# Fitting a helical minibinder to an Erysiphaceae SAM domain-containing protein

The site poses a problem of mixed chemistry: a phenylalanine, a leucine and an alanine lie among acidic side chains and an arginine. A binder has to cover the nonpolar surface without leaving the neighbouring charges short of water or a partner. The target is a SAM domain-containing protein from Erysiphaceae, and the sequence used may be just one domain of it.

Target sequence: MPVSLSRALFDLGLDEHLAAFSGAGYSSWEKLTTITEQELAALNIRPGNRRKLQRAIARSLNWPDNRPLPSAAELDRFRRS

The starting design is a 92-residue minibinder that meets the site with two helices.

Starting sequence: NEEEEDEEVAGGMTRRDLAEITSLIIYITLYSQLLPELIAELKRALRKGSSKRKIRKIIRNIIMVIRKIRNNTARLIAALARVRRRIRRASQ

Predicted structure:
């Protein structure tokens, strides 16, 4: 079942960042899955919260849990395969 | 820069004030939209006879959302009060 961006972030404990993501053009979970490390840093998101988000994105795209966290580019390639 | 963010938009309201107030309204609105979703989730869990642990987690989430609404509303009231005081002083 699709979950709103606000609900997804709330469940992750990242809802405080919703305005920053939306302001950067990330208005849905689908769009947010393309965010890069550089963009997360530019939004002043702490490294721990970046990792938490990246793990959730990877899981939502069926990245195997037993692999290291992918870069945005790796995840994009995986998504298309 | 901070000088551009402190530029007055109207009387005693700055761009920084506008951004803060806008952000608070956005969050109050979004948390208010989450609350019915969580309440519906609780109703479903009770009908299904879900575990006590699951029901406690949903209730905890509802309480957390209510607290976030309360906290952001208090911040909004404080921010509006500060702007009103600046406008009042500027008109004297």

All structures and effects here come from comparing computed predictions, and none is measured. Each candidate is made from the template, the best design so far, and judged against it. Mutations always refer to the binder.

## 1. E37D+L38Y

With E37D+L38Y, the candidate ranks worse. In helix 1 of the template, E37 grazes target S4 and R7, and L38 lightly touches that same arginine. The shorter acid or the bulky ring may fit poorly, but the candidate has no reliable pose to tell us which.

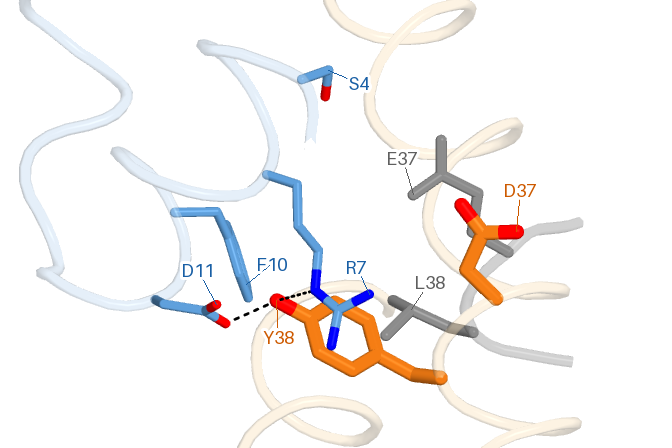
L38Y and E37D near target S4, R7, F10 and D11, with old side chains gray, new ones orange and target residues blue. Here and below, any dashes link polar atoms that lie close in one sampled model; a bond that most other predictions lack is treated as absent in the text.

## 2. Y27R+L34S

Computed binding goes down sharply with Y27R+L34S. In helix 1, Y27 lies against target E16, L18 and A19 and hydrogen-bonds to their backbone, while L34 covers target S6, R7 and F10. The candidate cannot be placed confidently, plausibly because it gives up two packing side chains at once.

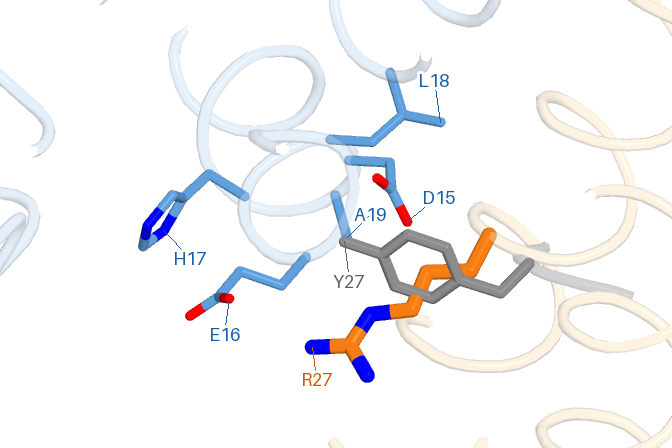
Y27R beside the target stretch from D15 to A19.

## 3. L30M+L34R

The L30M+L34R pair comes out behind in the prediction. Binder L30 originally rests on target L18, a helical turn from L34, and the new contacts are uncertain. Methionine is a mild substitution, so I suspect the charge at 34, where leucine lay against target R7.

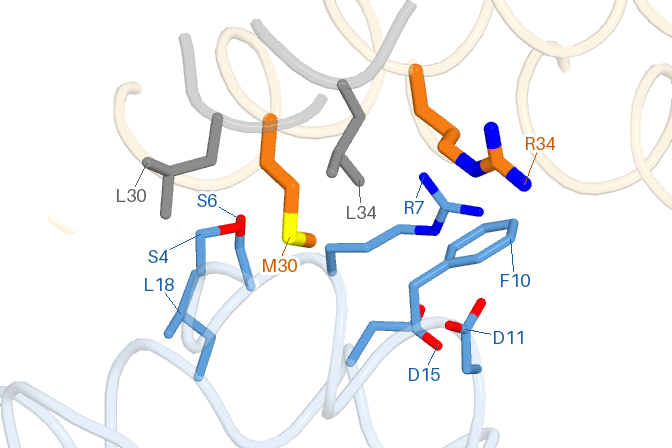
L34R and L30M with target S6, R7, F10 and L18.

## 4. E3A+Y27M+Q92A

E3A+Y27M+Q92A ranks better and becomes the template. M27 loses the tyrosine's hydrogen bonds but keeps its packing against target E16, L18 and A19, and binder I26 now reaches A19 too. Loop positions 3 and 92 have no lasting target contact before or after. A flexible methionine that lets the helix settle is the likeliest explanation, though it is not tested alone.

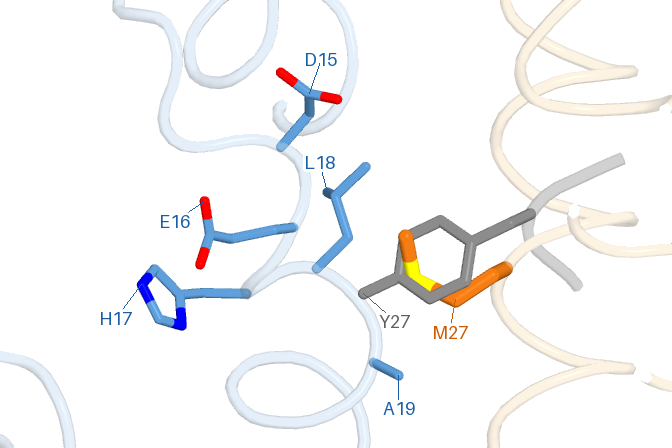
Y27M next to target E16, L18 and A19.

## 5. M27A+Y31R+R88G

Together, M27A+Y31R+R88G are predicted to diminish binding. In helix 1, Y31 touches and hydrogen-bonds to target D15; R31 makes a salt bridge to it and bonds to its backbone. Binder L30 also gains a backbone hydrogen bond with target S6. However, A27 only brushes target A19, and the lost packing may outweigh these polar gains. G88 makes no steady contact but could loosen helix 2.

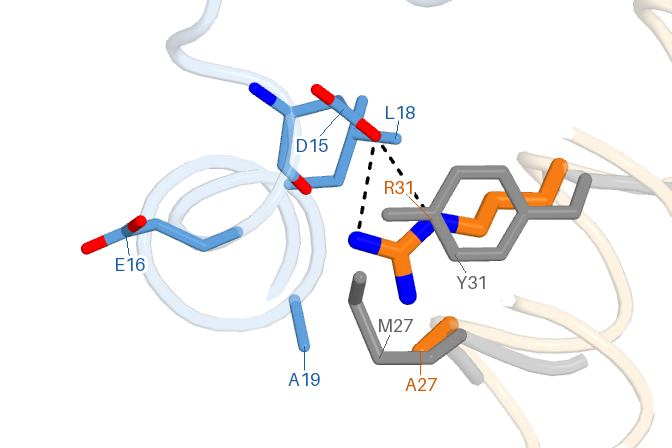
Y31R and M27A with target D15, E16, L18 and A19.

## 6. L38V+E41R

The candidate with L38V+E41R ranks far worse. In the template, L38 leans on target R7 and E41, further along helix 1, forms a salt bridge with it. No trustworthy pose emerges, but shortening one partner of that arginine and reversing the charge of the other could explain the loss.

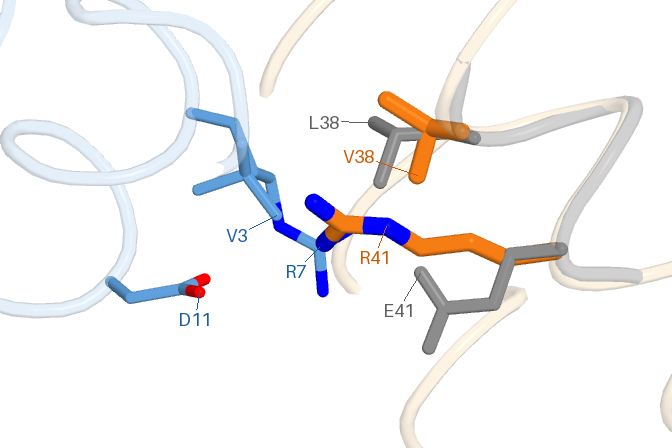
E41R and L38V laid onto the earlier design's pose, near target V3, R7 and D11.

## 7. S23F

On its own, S23F is predicted to be damaging. The helix 1 serine scarcely reaches target A19, whereas phenylalanine packs against it, and binder L30 picks up target S6. Meanwhile, binder M27 loses target L18 and A19. On this template, the ring seems to gain its contact at the expense of more useful ones.

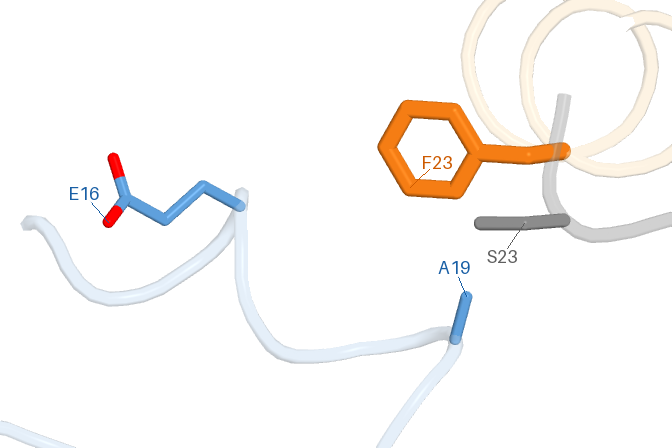
S23F beside target E16 and A19.

## 8. E37N+N61W

E37N+N61W falls far behind in the prediction. The template's E37 hydrogen-bonds to target S4, and N61 in helix 2 sits against target F10. Tryptophan may be too large for that space, although an uncertain pose and a second mutation leave the cause open.

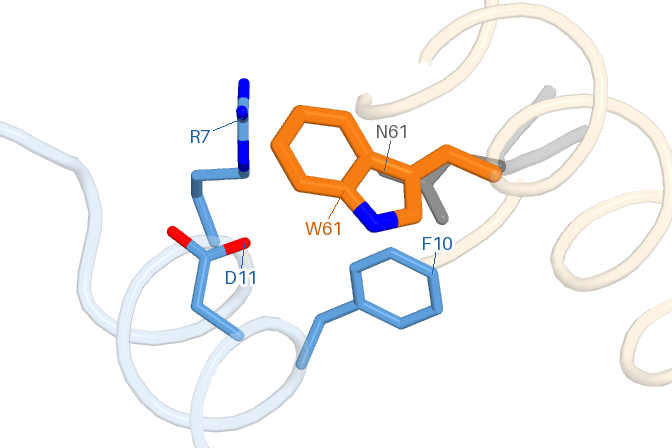
N61W with target R7, F10 and D11.

## 9. L30Q+L38F+E41K

With L30Q+L38F+E41K, computed binding goes down. Q30 keeps target L18 and adds S6, and F38 keeps target R7 and adds F10. K41, however, replaces the salt bridge with a positive charge close to target R7. As in candidate 6, charge reversal is a likely cost, and the extra packing apparently cannot repay it.

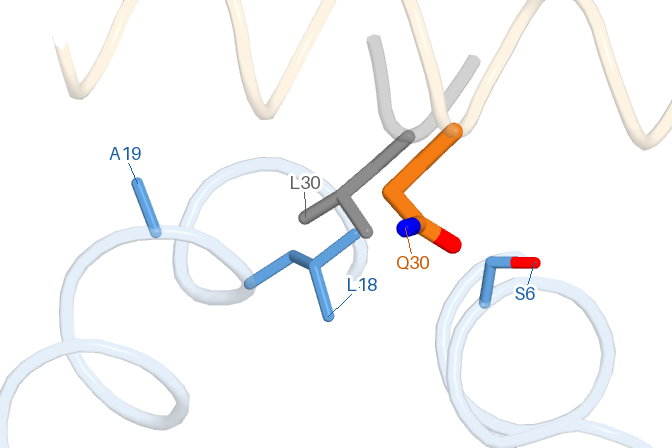
L30Q among target S6, L18 and A19.

## 10. E7Q+Y31L

E7Q+Y31L is predicted to boost binding, and both mutations are carried forward. L31 gives up the tyrosine's hydrogen bond and packing with target D15, and only skims D15 and L18. Binder position 7, in a loop, has no steady contact either way. The contacts do not explain the gain; perhaps a smaller side chain crowds the aspartate less.

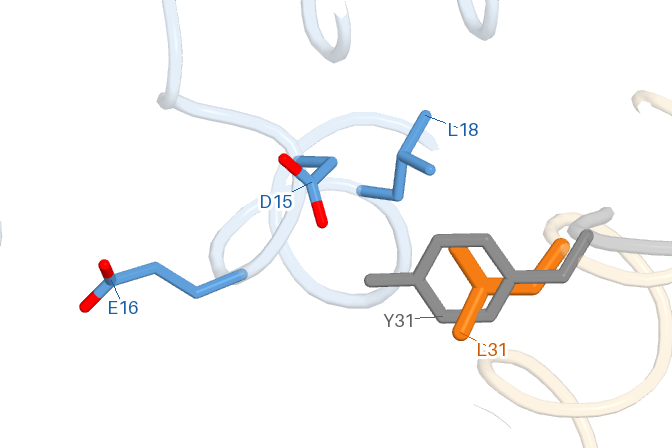
Y31L near target D15, E16 and L18.

## 11. I58V

I58V is predicted to be tolerated, ranking about level, and the template keeps isoleucine. Neither side chain at this helix 2 position engages the target, so removing a methyl group probably matters little.

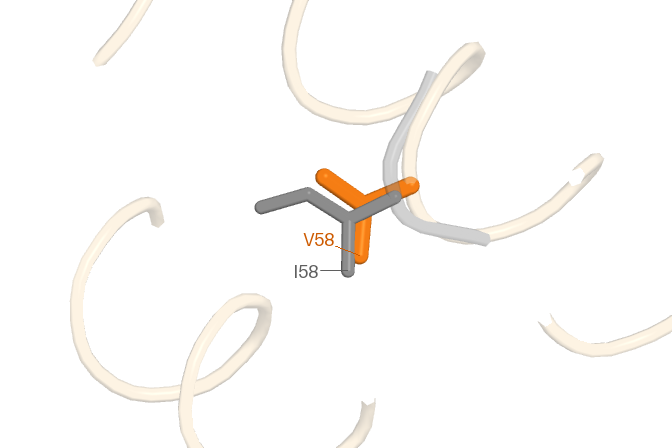
I58V, with no target residue close enough to draw.

## 12. E37L

The single mutation E37L comes out ahead in the prediction and joins the template. Position 37 trades its hydrogen bond to target S4 for packing against R7, and binder L30 gains target M1. Arginine has a hydrocarbon stem as well as a charged tip, so leucine may suit it while binder E41 supplies the countercharge.

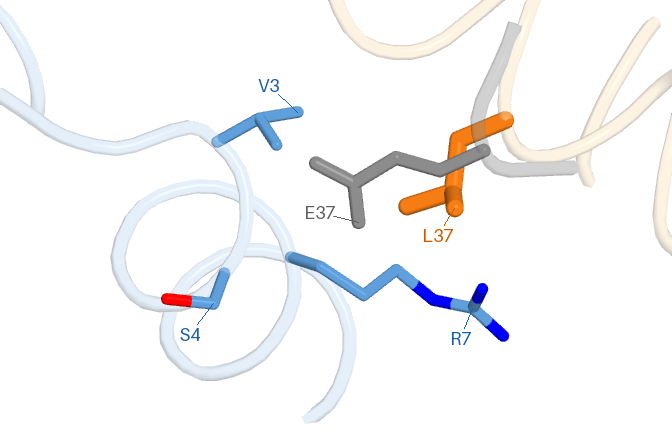
E37L with target V3, S4 and R7.

## 13. S23F+A81P

S23F+A81P leaves computed binding about the same and is not kept. F23 again turns a glancing touch on target A19 into packing, without evident benefit. Position 81 stays off the target, and although proline usually disturbs a helix, this one in helix 2 brings no net penalty in this pairing.

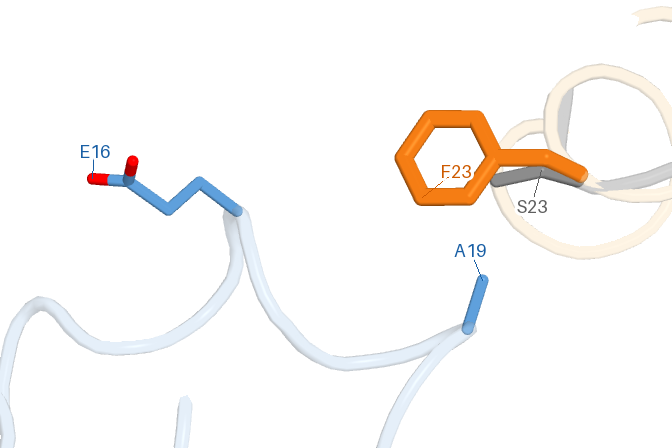
S23F next to target E16 and A19.

## 14. E5L+R75K+A90P

The combination E5L+R75K+A90P ranks worse. Position 5 lies in a loop and the others in helix 2, and none holds a target contact before or after. Proline might fray the helix end, but the contacts offer no explanation.

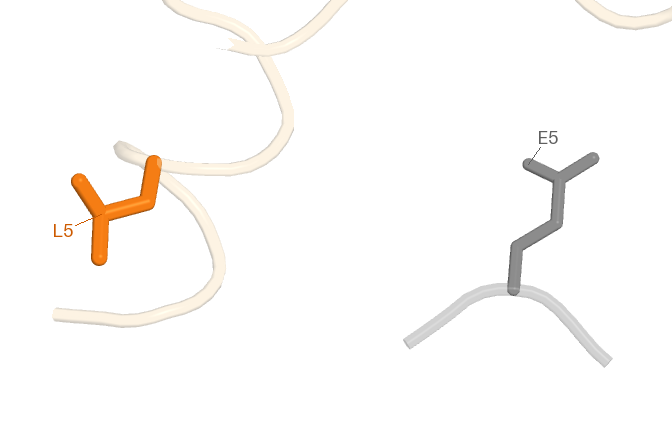
E5L with the old binder laid onto the new pose, and no target residue near enough to draw.

## 15. A3E+L37E+M64K

Predicted binding drops with A3E+L37E+M64K. Glutamate at 37 recovers target S4 but gives up the packing on R7, and binder L30 loses target M1, reversing candidate 12. K64 still touches target F10, as methionine does, though its charge may add a cost. Position 3 remains out of contact.

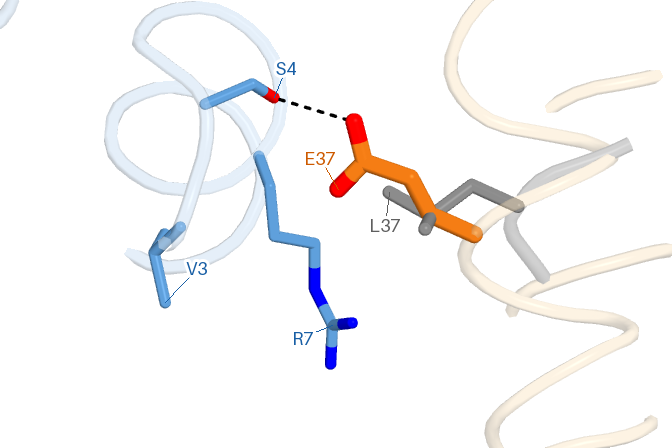
L37E beside target V3, S4 and R7.

## 16. E5L+S23F

E5L+S23F ranks on a par with the template, which stays as it is. Loop position 5 still finds no steady partner, and F23 once more lies on target A19, which serine hardly reaches. That added contact brings no net gain in any of the three backgrounds tried.

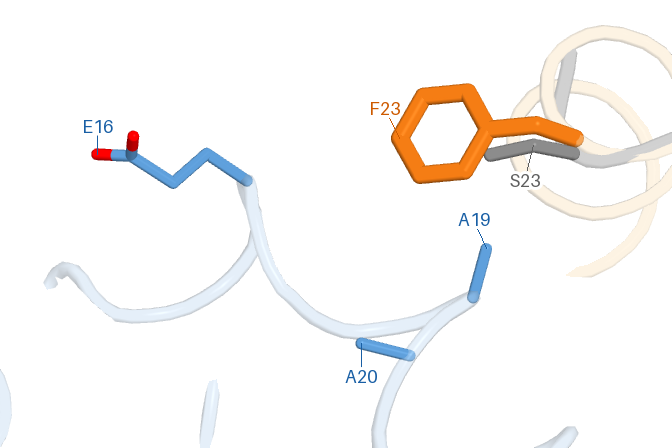
S23F with target E16, A19 and A20.

## 17. L46I+I77S

L46I+I77S is predicted to be severely damaging. Neither position 46 in helix 1 nor 77 in helix 2 has a stable target contact in either design, so the contacts cannot account for it. A change in branching and the loss of a hydrophobic side chain may instead disturb the binder's own fold.

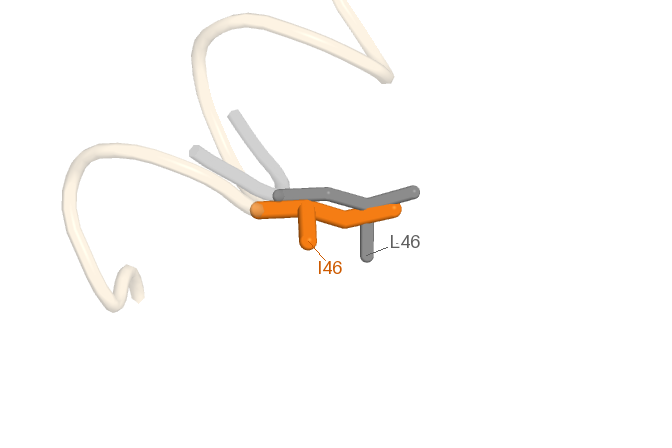
L46I, with no target residue within drawing distance.

## The final design

Candidate 12 is the best overall and ranks far better than the start, with a confidently predicted interface. It carries E3A+E7Q+Y27M+Y31L+E37L+Q92A.

Final sequence: NEAEEDQEVAGGMTRRDLAEITSLIIMITLLSQLLPLLIAELKRALRKGSSKRKIRKIIRNIIMVIRKIRNNTARLIAALARVRRRIRRASA

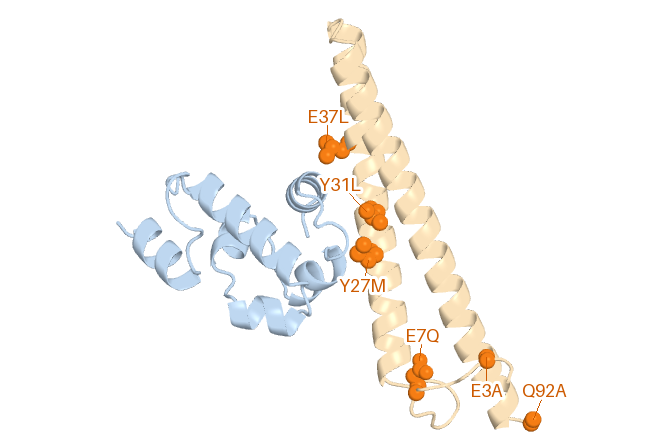
The whole final complex, with the target pale blue, the binder pale orange and side chains that differ from the start as orange spheres.

## What this target wants from a binder

The predictions favor a nonpolar, nonaromatic stripe along helix 1. Binder I26 and M27 cover target A19, with M27 extending to E16 and L18. Binder L30 and L31 meet target L18, and L30 also reaches M1. Binder L34 spans target S6, R7 and F10, while L37 lies against R7. Leucine over glutamate at 37 is the only gain isolated by a single mutation; methionine at 27 and leucine at 31 each arrive with loop changes.

From helix 2, N61, M64 and V65 gather around target F10. Two salt bridges complete the modelled interface, an acid at binder 41 for target R7 and a lysine at binder 68 for target D15, although position 68 is never varied.

The predictions disfavor candidates with a positive charge at 41, serine or arginine at 34, alanine or arginine at 27, or tryptophan at 61, all judged alongside other mutations. Phenylalanine at 23 offers no advantage, and extra hydrogen bonds do not guarantee a better rank. Hydrophobic residues off the interface, such as binder L46 and I77, also look worth preserving, probably for the sake of the fold.